Side-chain preferences of a nanobody modelled against a DUF6416 protein

The target is a DUF6416 domain-containing protein from Saccharomonospora, possibly a single domain of it, with the sequence: MFADDDPVWEQHSGGRGHRDRPEWRCPDDLALAETFYGTVRGRAKVFLDVLIDHPGILLGVTDLHHLTGEDAFGTRRSVAGVVSGLHRAHRDSGRRYPFHWWGGDFVCYGMKPGVAELFRRAREGGAA

The starting binder is a nanobody, numbered sequentially rather than by an antibody scheme: EVQLVESGGGLVQAGGSLRLSCVASGITIEYLPLAWYRQPPGNERDWVATIIRDYIRYADSVKGRFTVSRDNAKNTLYLQMNSLEPEDTATYYCWDNKNEIWGQGTLVTVSS

Predicted complex (target, then binder):
Amino acid sequence: MFADDDPVWEQHSGGRGHRDRPEWRCPDDLALAETFYGTVRGRAKVFLDVLIDHPGILLGVTDLHHLTGEDAFGTRRSVAGVVSGLHRAHRDSGRRYPFHWWGGDFVCYGMKPGVAELFRRAREGGAA
Amino acid sequence: EVQLVESGGGLVQAGGSLRLSCVASGITIEYLPLAWYRQPPGNERDWVATIIRDYIRYADSVKGRFTVSRDNAKNTLYLQMNSLEPEDTATYYCWDNKNEIWGQGTLVTVSS
Repeated sequence: MFADDDPVWEQHSGGRGHRDRPEWRCPDDLALAETFYGTVRGRAKVFLDVLIDHPGILLGVTDLHHLTGEDAFGTRRSVAGVVSGLHRAHRDSGRRYPFHWWGGDFVCYGMKPGVAELFRRAREGGAA
Repeated sequence: EVQLVESGGGLVQAGGSLRLSCVASGITIEYLPLAWYRQPPGNERDWVATIIRDYIRYADSVKGRFTVSRDNAKNTLYLQMNSLEPEDTATYYCWDNKNEIWGQGTLVTVSS
């Protein structure tokens, strides 16, 4: 498990959404997180839930497949398709994505423990 | 300037071993997401292994035969290749995923 201040979080694959937007803050962004989480549906929500439940852990495509039992997480391309379902929620949030990713031919995803706690609270208390 | 320089390639007989090195400069590799790729002659570049701090994954074709390691003091990434097969013949590259930088590559030739 990587702590919130681990340098690894600054080494993720670069993305325009991460550079130009503020990070999610626990607890200050709880209302935004509730809206984000409530907007996301289907397999994209399953993806979020897996990250929320594995704070600070990097998860590759194979890990996502095993944890969910869903073929939608069986390949790099299929996971990228699932993640695209977060686009609207991300666009409307004004925040970075609530997770980090490392790209190329090997793909993995991770959520900082503090962001995972924020979204865990949003999931438990929110009605979006 | 960030640079990655591979070395240690050469000619080896099937069943043999080689250790490749990737020396980084301009960055500290301890937390850096690094990977080994290989390009067989006349083919596309294939993923071999990834290391992100303590997170390590291998392509199925090399599991159990190849081992990635890192020496933070020397700022060097290693690929130990054992039980080499002719199919392992390729130019091997180290890849910095954050900066999207390739090394120049080192050729490994495995003869029957």

The site spans the target's N-terminal segment, the loop around L58 and the strands bearing W102 and V107. All structures and binding effects described here are inferred by computation, not observed. Each round alters the template, the best design so far, which at the outset has no reliably modelled placement on the target.

Round 1 makes the substitution I52L in CDR2, where no contacts can yet be assigned. The predicted binding outlook is negative. The variant also lacks a dependable pose, so there is no structural explanation, and I52 stays.

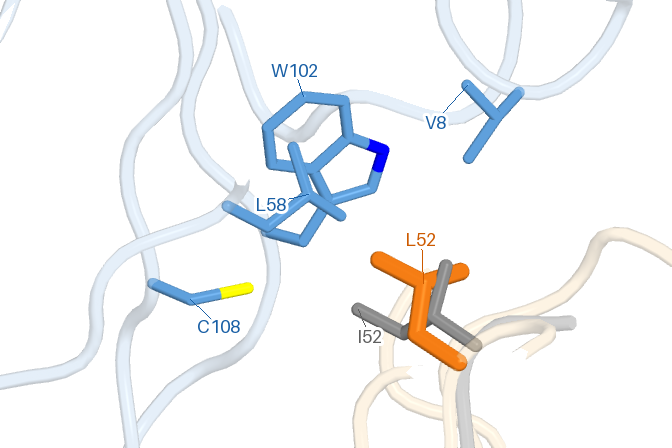
I52L near target V8, L58 and W102, with the old side chain gray, the new one orange and target residues blue. These views use one predicted model apiece and draw its polar contacts as dashes; the text counts only contacts that most of the models share.

Round 2 combines Y31A in CDR1 with N97E in CDR3, neither with known partners. With both made, predicted binding goes up, and the pair enters the template. A defined pose appears: A31 grazes target Q11, while E97 lies against W102 and hydrogen-bonds to S13 and the G103 backbone. The glutamate plausibly anchors CDR3, although this round cannot separate the two substitutions.

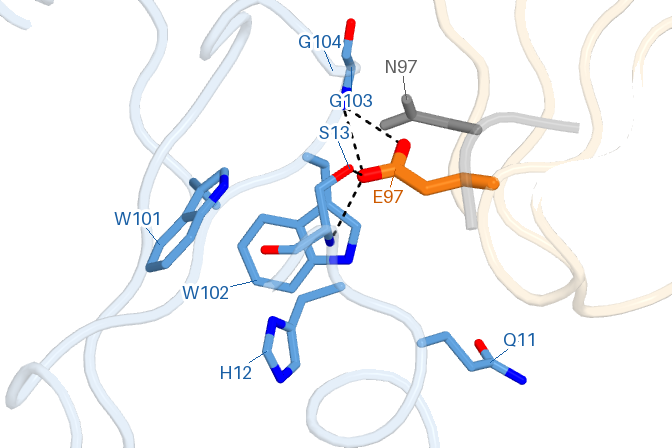
N97E with target S13, W102 and G103.

Round 3 repeats I52L, now that I52 rests against target L58 and W102. Taken alone, this variant is expected to bind far less tightly than the template. Its placement becomes uncertain. Leucine is as large as isoleucine but branches further from the backbone, so this hydrophobic contact probably depends on shape.

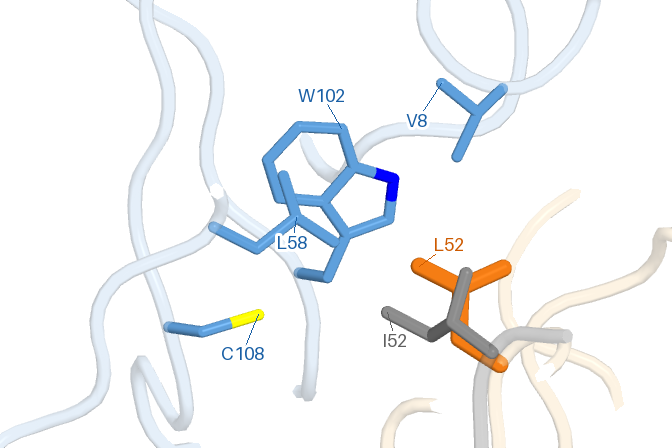
I52L with target L58 and W102.

Round 4 tests Y55L in CDR2, where the tyrosine contacts target L58 and C108 and hydrogen-bonds to the G60 backbone. Compared with the template, the variant shows a predicted gain in affinity and is carried forward. L55 sits against target F2 and L58. Binder T50 and R57 also gain contact with target V107, and binder E100 forms a salt bridge with R16, so the benefit may come from a resettling of the whole interface.

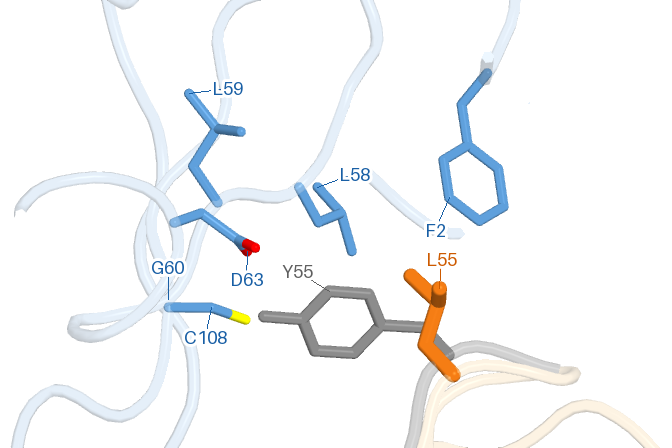
Y55L with target F2, L58, G60 and C108.

Round 5 joins P33F, I52L and E97N. In the template, P33 of CDR1 touches target Q11 and W102, I52 touches L58 and W102, and E97 lies along H12, S13 and W102, hydrogen-bonding to S13 and G103. Following these substitutions, modelled binding is severely impaired. No trustworthy pose remains. I52L has already proved costly alone, so the share of the other two is unknown.

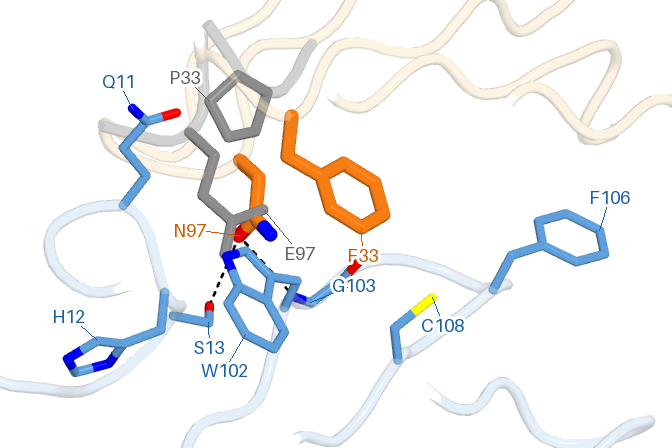
E97N and P33F with target Q11, S13, W102 and G103.

Round 6 isolates position 97 with E97T, replacing the glutamate that bridges target S13 and G103. The computed verdict is strongly unfavorable. The binder no longer docks reliably, and E97 is retained. Threonine, short and uncharged, probably cannot accept hydrogen bonds from both loops as the longer carboxylate side chain can.

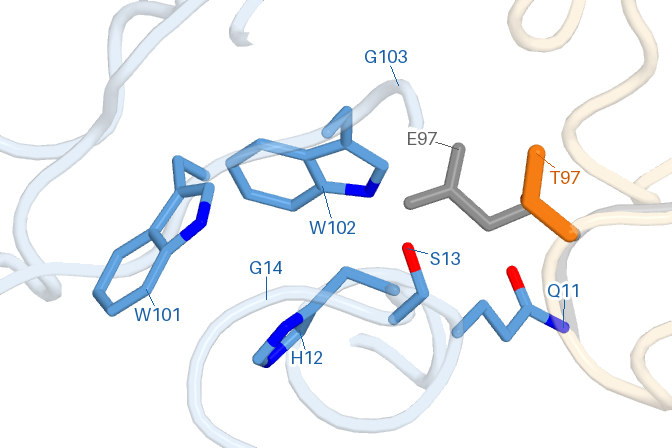
E97T, laid onto the earlier design's pose, with target S13, W102 and G103.

Round 7 introduces L32M, I52M and R53Y. L32 only brushes target Q11 and I52 meets L58 and W102, while R53 of CDR2 leans on F2 and forms a salt bridge with D6. The predicted outlook is sharply negative. The model cannot place this variant with confidence. Losing the positive charge or the isoleucine's shape could each be responsible.

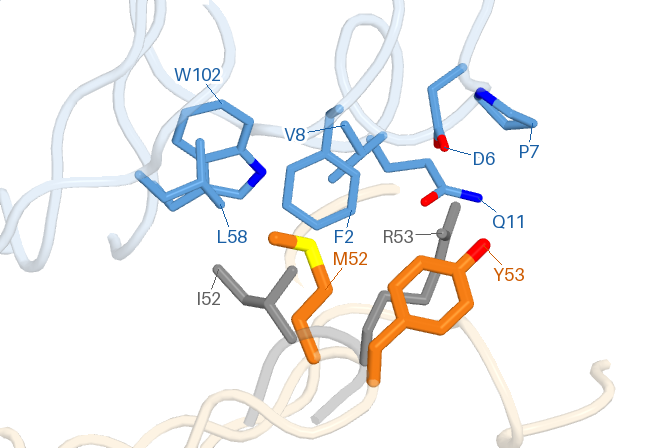
R53Y and I52M, laid onto the earlier design's pose, with target F2, D6, L58 and W102.

Round 8 pairs T50S with R53S, shortening the CDR2 side chains that contact target V107 and target F2 and D6, respectively. With both in place, predicted binding falls steeply. The pose is again undefined. Serine lacks threonine's methyl group and arginine's reach and charge, and either loss may matter.

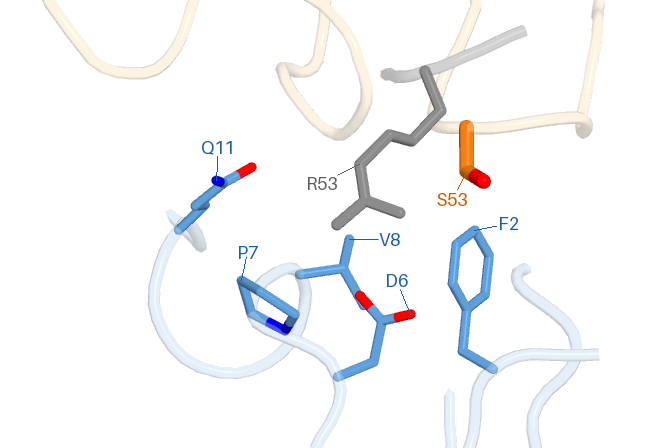
R53S with target F2 and D6.

Round 9 makes R57F in CDR2, where the arginine forms a salt bridge with target D63 and touches V107. On its own, this substitution is predicted to give much tighter binding, and it joins the template. F57 spreads across target L58, G60, V107 and C108. Covering this largely nonpolar surface with a ring is apparently worth more than the salt bridge, which water may weaken.

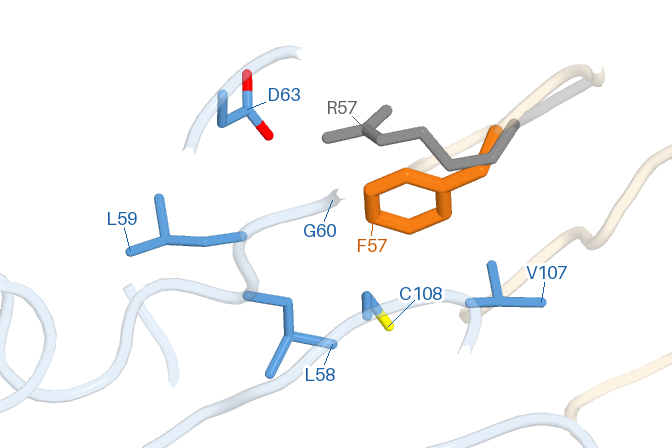
R57F with target L58, G60, D63, V107 and C108.

Round 10 tries L32Y, at a CDR1 position in marginal contact with target Q11. Relative to the template, predicted affinity is essentially unchanged, and L32 remains. The tyrosine finds no lasting partner, though the backbone of binder A31 gains a hydrogen bond to Q11. Side chain 32 seems to contribute little to the interface.

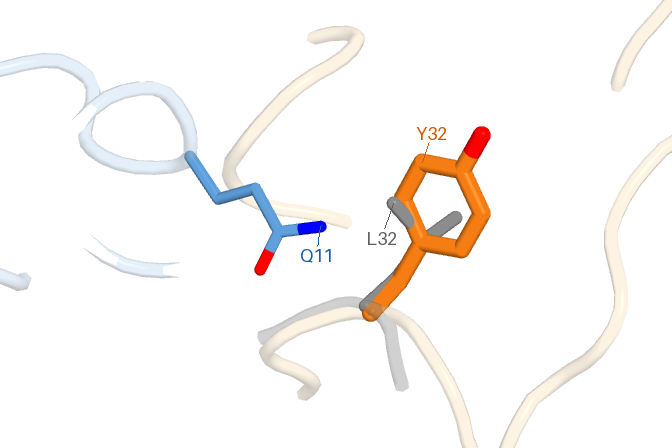
L32Y with target Q11.

Round 11 examines R53K, exchanging the arginine that engages target F2 and D6 for another cation. After this substitution, the complex shows impaired binding in the model, so R53 stays. Lysine keeps both interactions, and the contacts therefore do not explain the decline. Arginine's broad, flat guanidinium group may simply suit the carboxylate and nearby ring better.

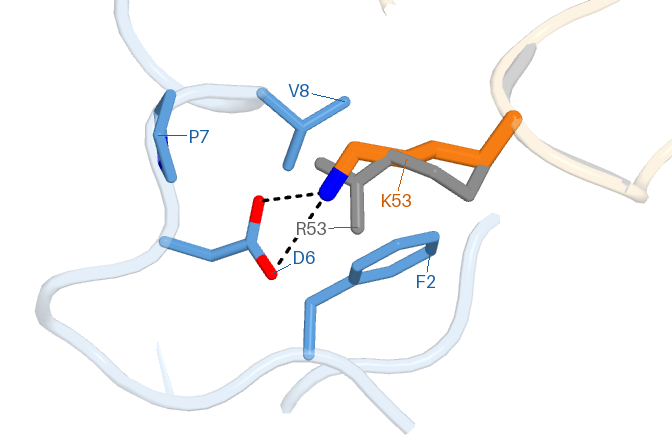
R53K with target F2 and D6.

Round 12 makes P33L, where the proline nestles against target Q11 and W102. The predicted verdict is unfavorable, and proline is kept. Leucine retains W102 but not Q11. Binder Y37 gains a hydrogen bond to target D105, but binder W95 leaves G103, and E97 loses both H12 and its bond to the S13 backbone. The larger side chain probably nudges CDR3 out of position.

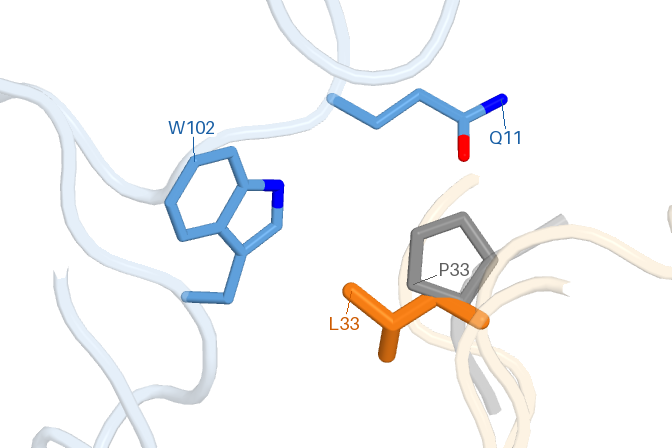
P33L with target Q11 and W102.

Round 13 tests L55F, at the leucine beside target F2 and L58. The computed binding outlook is neutral, leaving the template as it is. Phenylalanine keeps those partners and adds target I57. This patch seems to accept aliphatic and aromatic groups alike, with no clear reward for extra bulk.

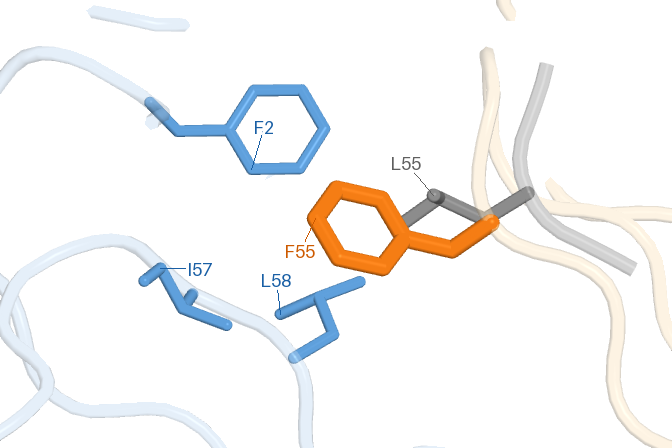
L55F with target F2, I57 and L58.

Round 14 combines R53M with E100D. R53 engages target F2 and D6, while E100 of CDR3 touches S13 and pairs with R16. When both are replaced, expected binding drops heavily. No reliable pose emerges. Methionine cannot form a salt bridge and aspartate may be too short to preserve one, but their effects are not separable.

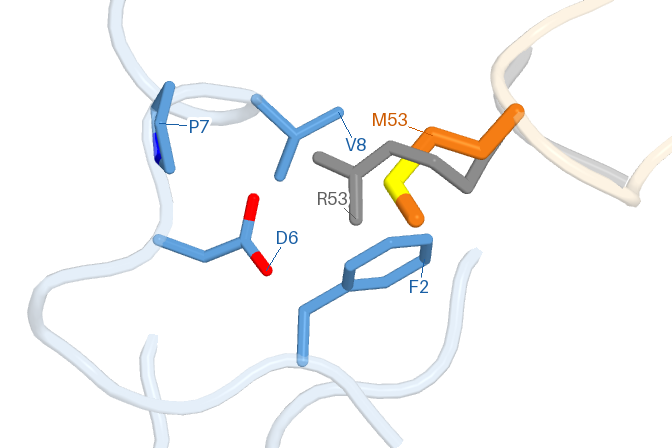
R53M, laid onto the earlier design's pose, with target F2 and D6.

Round 15 brings together L32S, L55Y and K98T. L32 skims target Q11, L55 contacts F2 and L58, and K98 of CDR3 rests on Q11. Taken together, these are predicted to bind more tightly than the template, and all are adopted. S32 has no persistent partner, Y55 covers target F2, I57 and L58, and the T98 backbone hydrogen-bonds to R16. No single substitution can be credited. The restored tyrosine has different partners than in round 4, perhaps because binder F57 now covers target G60 and C108.

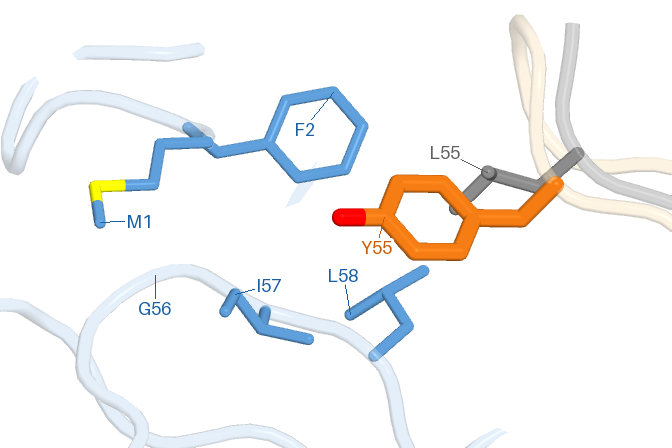
L55Y with target F2, I57 and L58.

Round 16 pairs T50F with E97R. T50 touches target V107, and E97 holds its network with H12, S13, W102 and G103. Against the template, the variant shows a large predicted loss of affinity and is set aside. F50 adds target W102 and G103, and binder I52 reaches V8, but R97 keeps only S13. Binder P33 also loses W102, and E100 loses its salt bridge to R16. Charge reversal at 97, crowding at 50, or both may be responsible.

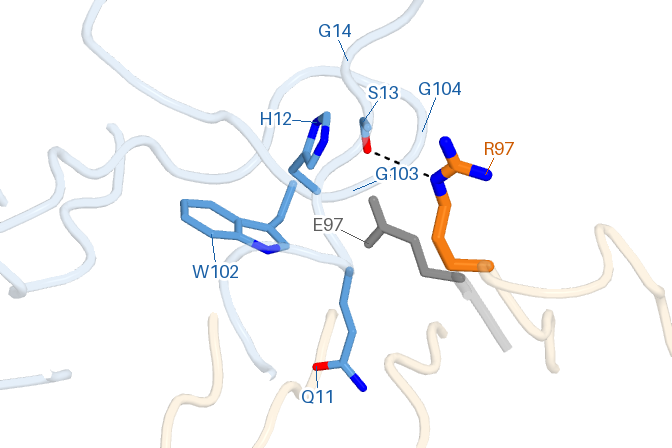
E97R with target S13, W102 and G103.

The best design overall is that of round 15, which carries Y31A, L32S, R57F, N97E and K98T. It has a confidently modelled interface and is predicted to bind far better than the start. Its sequence is: EVQLVESGGGLVQAGGSLRLSCVASGITIEASPLAWYRQPPGNERDWVATIIRDYIFYADSVKGRFTVSRDNAKNTLYLQMNSLEPEDTATYYCWDETNEIWGQGTLVTVSS

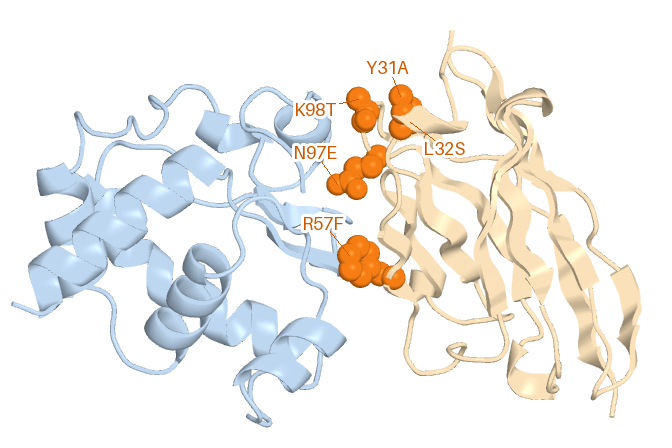
The final complex, with the target pale blue, the binder pale orange and side chains differing from the start as orange spheres.

For this target, the predictions favor a hydrophobic CDR2 face flanked by well-placed charges. Binder position 57 prefers phenylalanine over the target's L58, G60, V107 and C108, and position 52 prefers isoleucine against L58 and W102. Position 55 accepts leucine, phenylalanine or tyrosine beside target F2. Among polar residues, the models favor glutamate at 97 to bridge target S13 and G103, and arginine at 53 for target D6, while compact proline at 33 suits target Q11 and W102. Binder T50 against V107 and E100 against R16 are worth retaining, though neither is tested alone, and framework W47 and K63 add contacts with target R76 and V107, and with T62, respectively. Position 32 appears permissive. The predictions argue against enlarging 33, shortening or neutralizing 97, and even conservative replacements at 52 and 53.